# Changing a minibinder against a protein tyrosine phosphatase

The target is a protein tyrosine phosphatase from Nitriliruptor sp.

Target sequence: MSSFEDLSADLESHHIEGYTVHGNIPFSIPLVSHIAGNLWTGGCRDGVELPHDFAYVVSLYPWERYVLGPDTERVERRMWDSDEPLGTGQQVYEIAGWSLAAIRDGKTLIHCQAGLNRSSLVAGLAMVLSGVPAAHAIEVLRERRSQAVLCNRSFEDWLRRADAGPVL

Starting binder sequence: MTAIKLVRRYDDLVEEFKSDEIDFEELKEKLLELVREMVDEEEFEVIEDYFEKKAKEAGGDKQKILEVIEAAFATAIILFANKNR

Co-folded model of the target and the binder:
């Protein structure tokens, strides 16, 4: 097996690039990124084989057929990357809540299409629910994945005002 | 119990209610049973009170009831997560 073929396959399967929907910002980043502890965020691509050591995968964009490890548990929660106000964000709190429980149990990937907005919103809120200030959560997400993280300003603004407590 | 198993049980309840396989009283019973597994007694009473008040305000509106159970479950799972599980 050639090392060049292995490297090329790794780059192809571990990378995503394009332009953001919000602001047309170019990006070229790993398919998945380690954020903190067990928390990983990313995008997805049809036919890609994800690392097999994820215990959990939270899919916010369930239209791509990728390959998982045999022991990986996957849950889908369709989420739209919309400029519409989130309001109370009950869906975001629900997903972030059980994502936090998954993160505390094992290596967890939260992904959407590109891994910039929806997955960052959910991951950011999971960090906030764990006690991290929103500004710091956003800073870490951007440092570890991309400065294009949360280029959807509606999502960023909502996260910055989100409460760390139960939604009731 | 893992977070994924809790989510799957919750999703099953939602689907059964949406499909009319269970009515509101059975939904309430099963949801509160799930919540009781996730939180302590004081937290349970808060969530139960919230659920009963908001469900009454929903007046049988299925979509509003679904929103209420989503908020109740979200609260329970956040509390569960923060107990270092």
């Amino acid at each position: 097996m050639s090392s060049f073929e292995d490297l090329s396959a790794d780059l192809e399967s571990h990378h995503i690039e394009g332009y953001t929907v919000h602001g047309n910002i170019p990006f070229s980043i790993p398919l998945v990124s380690h954020i903190a502890g067990n928390l990983w965020t990313g995008g997805c691509r049809d036919g890609v084989e994800l690392p097999h050591d994820f215990a959990y995968v939270v899919s916010l964009y369930p239209w791509e057929r990728y390959v998982l490890g045999p022991d990986t548990e996957r849950v889908e929660r369709r989420m739209w990357d919309s400029d519409e106000p989130l309001g109370t964000g009950q869906q975001v709190y629900e997903i972030a809540g059980w994502s936090l429980a998954a993160i505390r149990d094992g290596k967890t990937l939260i992904h959407c299409q590109a891994g910039l907005n929806r997955s960052s919103l959910v991951a950011g809120l999971a960090m906030v629910l764990s006690g991290v200030p929103a500004a710091h959560a956003i800073e870490v997400l951007r440092e570890r994945r991309s400065q294009a993280v949360l280029c959807n300003r509606s999502f960023e603004d909502w996260l910055r005002r989100a409460d760390a407590g139960p939604v009731l | 119990m893992t977070a994924i198993k809790l989510v799957r049980r919750y999703d099953d309840l939602v689907e059964e209610f949406k499909s009319d396989e269970i009515d509101f009283e059975e939904l309430k019973e099963k949801l509160l049973e799930l919540v009781r597994e996730m939180v302590d007694e004081e937290e349970f009473e808060v969530i139960e009170d919230y659920f009963e008040k908001k469900a009454k305000e929903a007046g049988g509106d299925k979509q509003k009831i679904l929103e209420v159970i989503e908020a109740a479950f979200a609260t329970a799972i956040i509390l569960f997560a923060n107990k270092n599980r």

Every structure and binding effect described here is inferred by computation, and none has been observed in an experiment.

## Helix 1 and the binder's C-terminal end

Does V7→I in the binder reduce binding to the target? Yes, it is predicted to reduce it sharply. In the starting design, our baseline, V7 of helix 1 rests against target W98. With isoleucine, no reliable binding pose emerges, so perhaps this spot lacks room for even one more carbon.

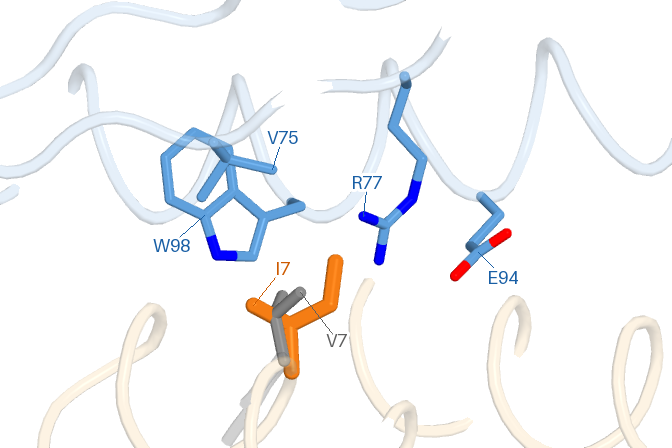
V7→I near target V75, R77, E94 and W98, with the old side chain in gray, the new one in orange and target residues in blue. Throughout, dashed lines are the polar contacts of just the one model drawn; the discussion ignores those that don't recur across predictions.

Is a colleague right to think that the A81→R variant binds more poorly than the baseline? Yes, far more poorly, by prediction. A81 in helix 4 nestles against target L100 and A101 and makes a backbone hydrogen bond to target R104. The variant cannot be placed with confidence, plausibly because arginine is too large for a space that suits a methyl group.

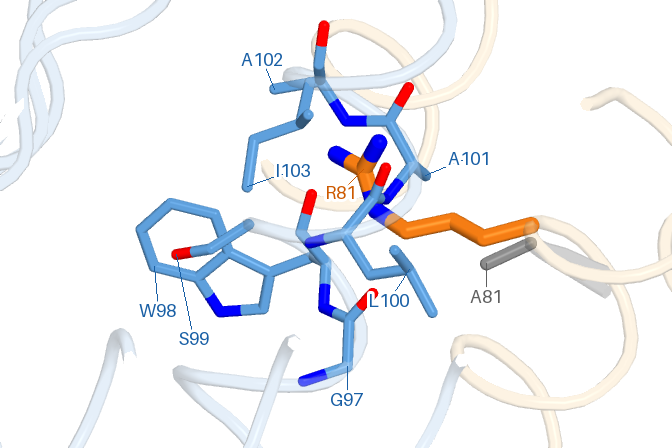
A81→R overlaid on the baseline pose, near target L100 and A101.

After R85→W, how well does the binder bind? Probably less well than before. R85, on the binder's tail, only grazes target R104, yet tryptophan leaves the pose uncertain. So faint a contact does not explain the loss.

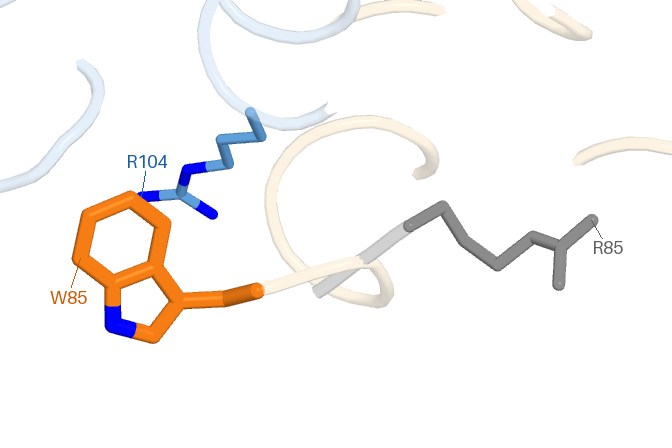
R85→W overlaid on the baseline pose, beside target R104.

## Contacts across the helices

If D11→E, Y50→M and F73→V were made together, would binding suffer? Yes, the predicted loss is large. In the baseline, D11 of helix 1 forms a salt bridge with target R77, Y50 of helix 3 leans on target L168, and F73 of helix 4 brushes target E94 and W98. This step lengthens the acid and removes two aromatic rings. No dependable pose remains, and we cannot single out a cause.

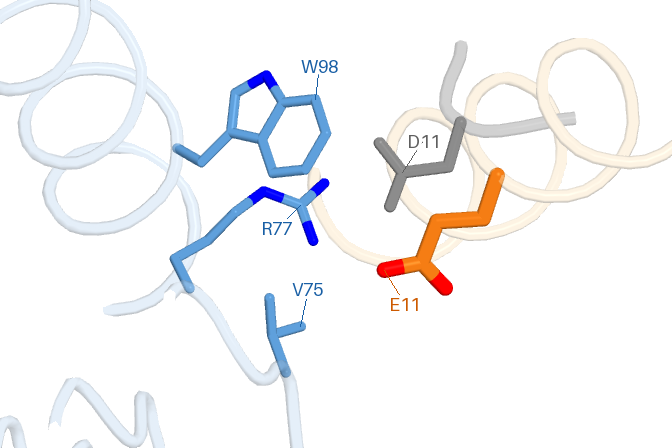
D11→E near target V75, R77 and W98.

What do I4→E, E52→N and E70→L together do to the strength of the complex? They are predicted to weaken it greatly, leaving its arrangement unresolved. Binder I4 lies against Y56 and V75 on the target's strands, while E52 has no lasting contact. E70 packs against target Q90 and E94 and hydrogen-bonds to Q90. A charge on the greasy patch under I4 could be costly, but this step does not separate the changes.

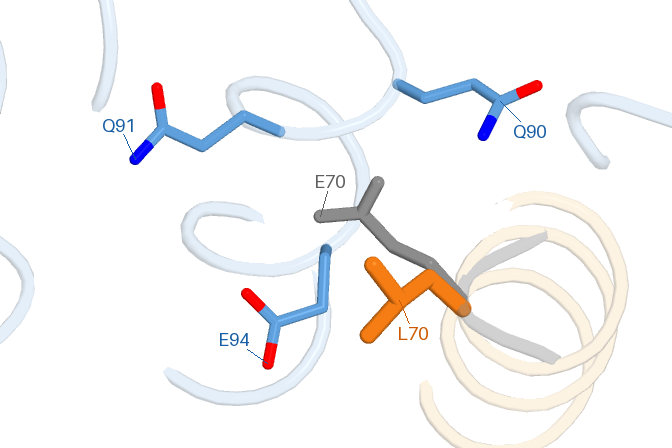
E70→L overlaid on the baseline pose, near target Q90, Q91 and E94.

## Helix 4 near target P166 and Q90

Does L79→N reduce binding? No, it greatly increases predicted binding. Both leucine and asparagine at this helix 4 position merely skim target P166, so the contacts do not account for the gain. A polar side chain may simply suit the edge of the interface better. N79 joins the baseline.

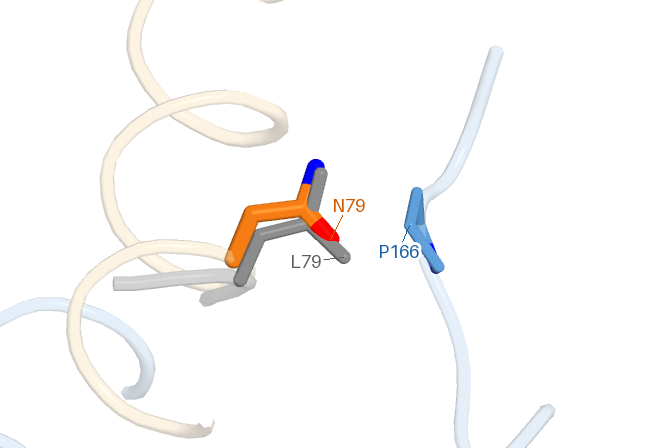
L79→N beside target P166.

Suppose a colleague expects A71→Y to bind more poorly than this baseline: would you agree? The prediction does, by a wide margin. Binder A71 sits against target Q90, and with tyrosine there is no convincing pose. A large ring probably cannot fit where the helices come so close.

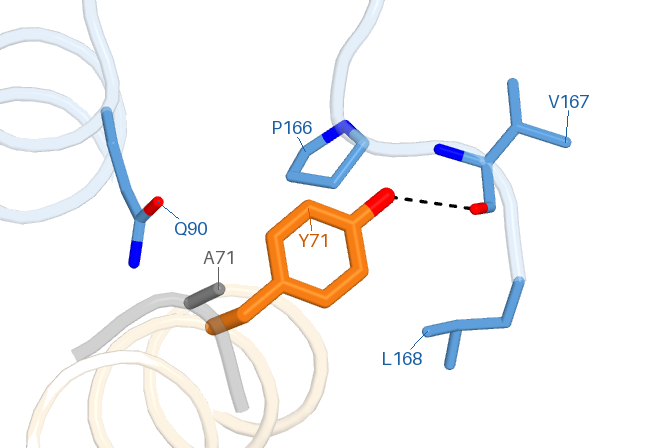
A71→Y near target Q90, P166, V167 and L168.

After E70→L alone, how well does the binder bind? Probably better than before. E70 hydrogen-bonds to target Q90 but also holds its negative charge near target E94. Leucine gives up that bond and packs against target Q90, Q91 and E94. Relief of repulsion and broader packing seem to outweigh this loss, along with the loss of binder E67's backbone hydrogen bond to Q90 and binder T75's contact with target P166.

L70 is carried forward. The same change was in an earlier losing trio, a reminder that a group's result is no verdict on each member.

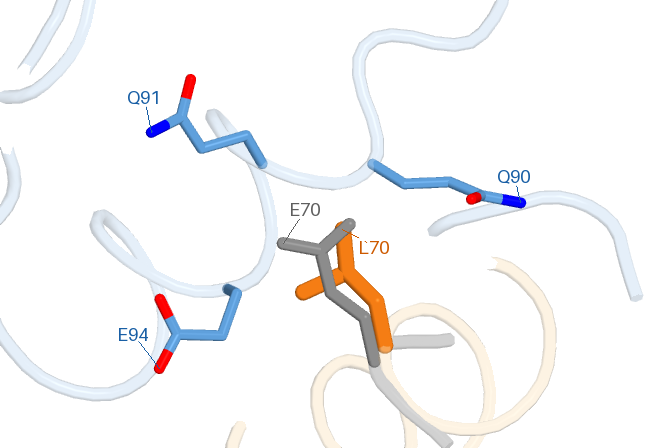
E70→L near target Q90, Q91 and E94.

If we made R8→D, E67→A and A71→K, would binding suffer? Yes, severely in the model, which settles on no reliable pose. Binder R8 forms a salt bridge with target E73, while E67 grazes target Q90 and A71 packs against it. Aspartate would set acid against acid, and lysine may crowd position 71, as tyrosine seemed to. Either could contribute.

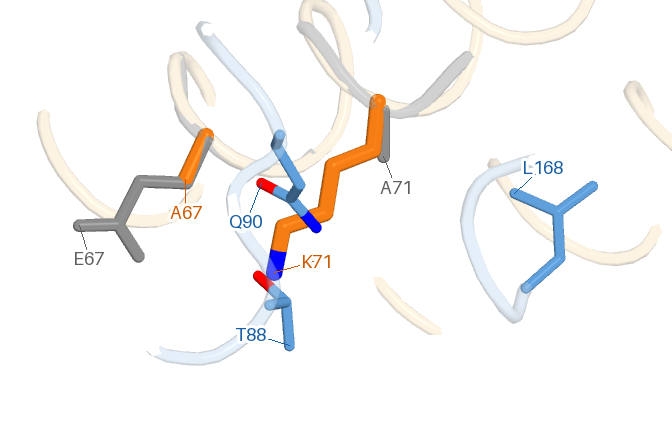
A71→K and E67→A overlaid on the baseline pose, near target T88, Q90 and L168.

What does I69→V do to the strength of the complex? Nothing notable is predicted. Neither side chain at this helix 4 position keeps contact with the target, which may be why trimming a carbon matters little. The baseline keeps I69.

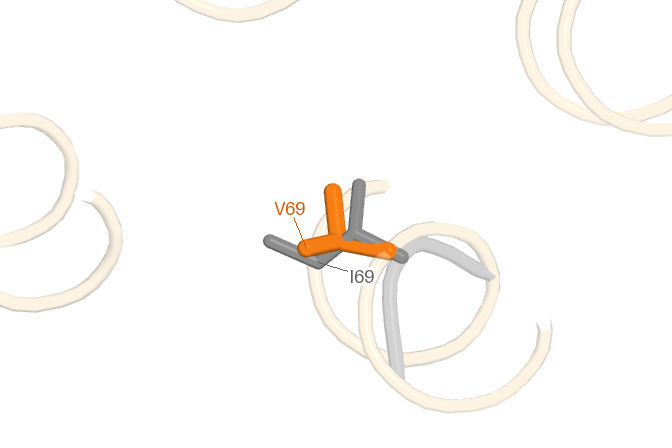
I69→V, with no target residue close enough to be drawn.

## The binder's ends and the face of helix 4

Do M1→I, Y50→I and A81→Q reduce binding? Yes, predicted binding falls steeply, and the pose becomes uncertain. Binder M1 has no steady partner, but Y50 covers target L168 and A81 fits against target L100 and A101. Glutamine, like arginine, may be too big at position 81, though the lost ring at position 50 could matter too.

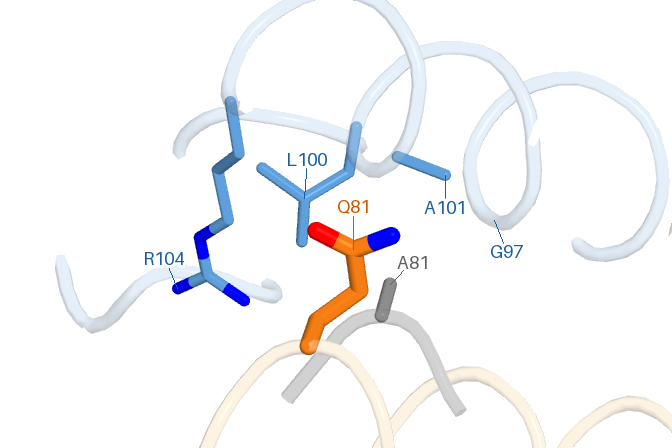
A81→Q near target G97, L100, A101 and R104.

Is it true, as a colleague suspects, that D11→Y, I77→V and N84→Q give poorer binding than the baseline? Yes, the computed binding is much poorer, with no trustworthy pose. Tyrosine lacks the charge that pairs D11 with target R77. Valine offers less surface than binder I77 lays over target G97 and W98, while N84 only brushes target R104. The first two changes are natural suspects, but neither is tested alone.

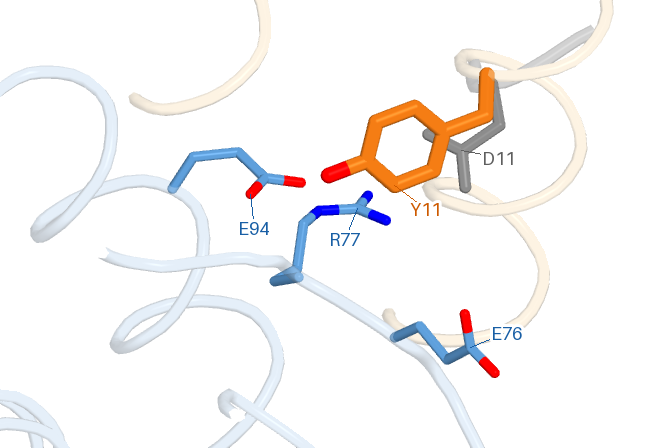
D11→Y overlaid on the baseline pose, near target E76, R77 and E94.

After M1→T, I4→E and Y10→K, how well does the binder bind? Probably far less well, and in a different pose. Position 1 stays free of steady contacts. I4 packs against target E73 and V75 in the baseline, whereas E4 has no stable partner. Y10 grazes target R77 and E94, whereas K10 grazes Q90. Both losing steps with I4→E hint that position 4 should stay hydrophobic, without isolating it.

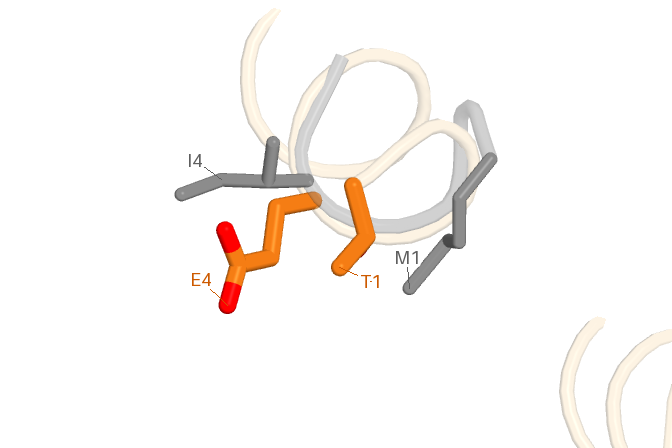
I4→E and M1→T, with the old binder overlaid on the new pose and no target residue close enough to be drawn.

If E45→K, N82→Q and N84→R were made, would binding suffer? No, it is predicted to improve. Position 45 in helix 3 has no steady target contact before or after. N82 hydrogen-bonds to target R104, while the longer Q82 bonds instead to the backbone of target L129 and A164. N84 only brushes R104, while R84 forms a salt bridge with target D105.

Binder I4 loses its contact with target E73, and binder A74 its contact with target Y93. The new polar links probably more than compensate, though no single change can take the credit. All three enter the baseline.

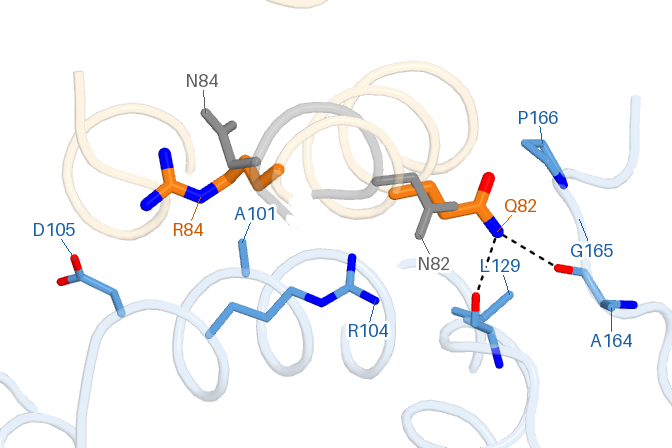
N82→Q and N84→R near target R104, D105, L129 and A164.

What does F73→L do to the strength of the complex? It weakens it greatly, by prediction. Binder F73 lies against target E94, whereas leucine contacts target W98. Meanwhile binder I4 loses W98 and regains target E73. The ring may help hold helices 1 and 4 in place, which would also fit the earlier losing step that included valine here.

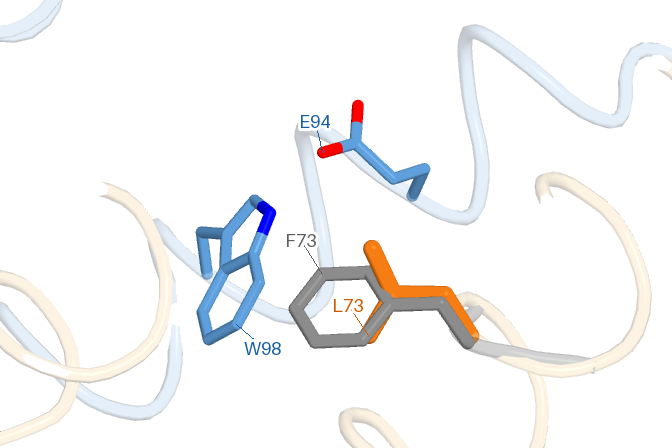
F73→L near target E94 and W98.

## The whole interface

The best design carries E45→K, E70→L, L79→N, N82→Q and N84→R. It is predicted to bind far better than the start, with a confidently modelled interface.

Final binder sequence: MTAIKLVRRYDDLVEEFKSDEIDFEELKEKLLELVREMVDEEEFKVIEDYFEKKAKEAGGDKQKILEVILAAFATAIINFAQKRR

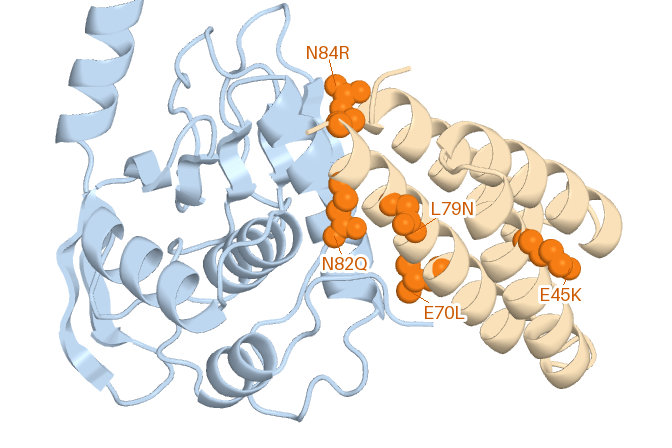
The final complex, with the target in pale blue, the binder in pale orange and side chains that differ from the start as orange spheres.

What, then, does this target want? The predictions favor a largely nonpolar face on binder helix 4, laid along the target helix from Q90 to D105. That means leucine at 70 and phenylalanine at 73 against target E94, I77 over target G97 and W98, F80 on target A101, and small alanines at 71 and 81. Binder Y50, T75 and I78 cover the neighboring patch of target L129, P166 and L168.

On helix 1, they favor hydrophobic I4 and V7 against target W98, with R8 and D11 pairing with target E73 and R77. At the edge of the interface, they favor polar asparagine at 79 and, on the evidence of a combined step, Q82 reaching the target's backbone and R84 pairing with target D105.

They disfavor extra bulk at binder positions 7, 71 and 81, an acid at 70, loss of the ring at 73, and tryptophan at 85. Putting a charge at 4 or disturbing the salt bridges of helix 1 also looks risky, although those changes appear only alongside others.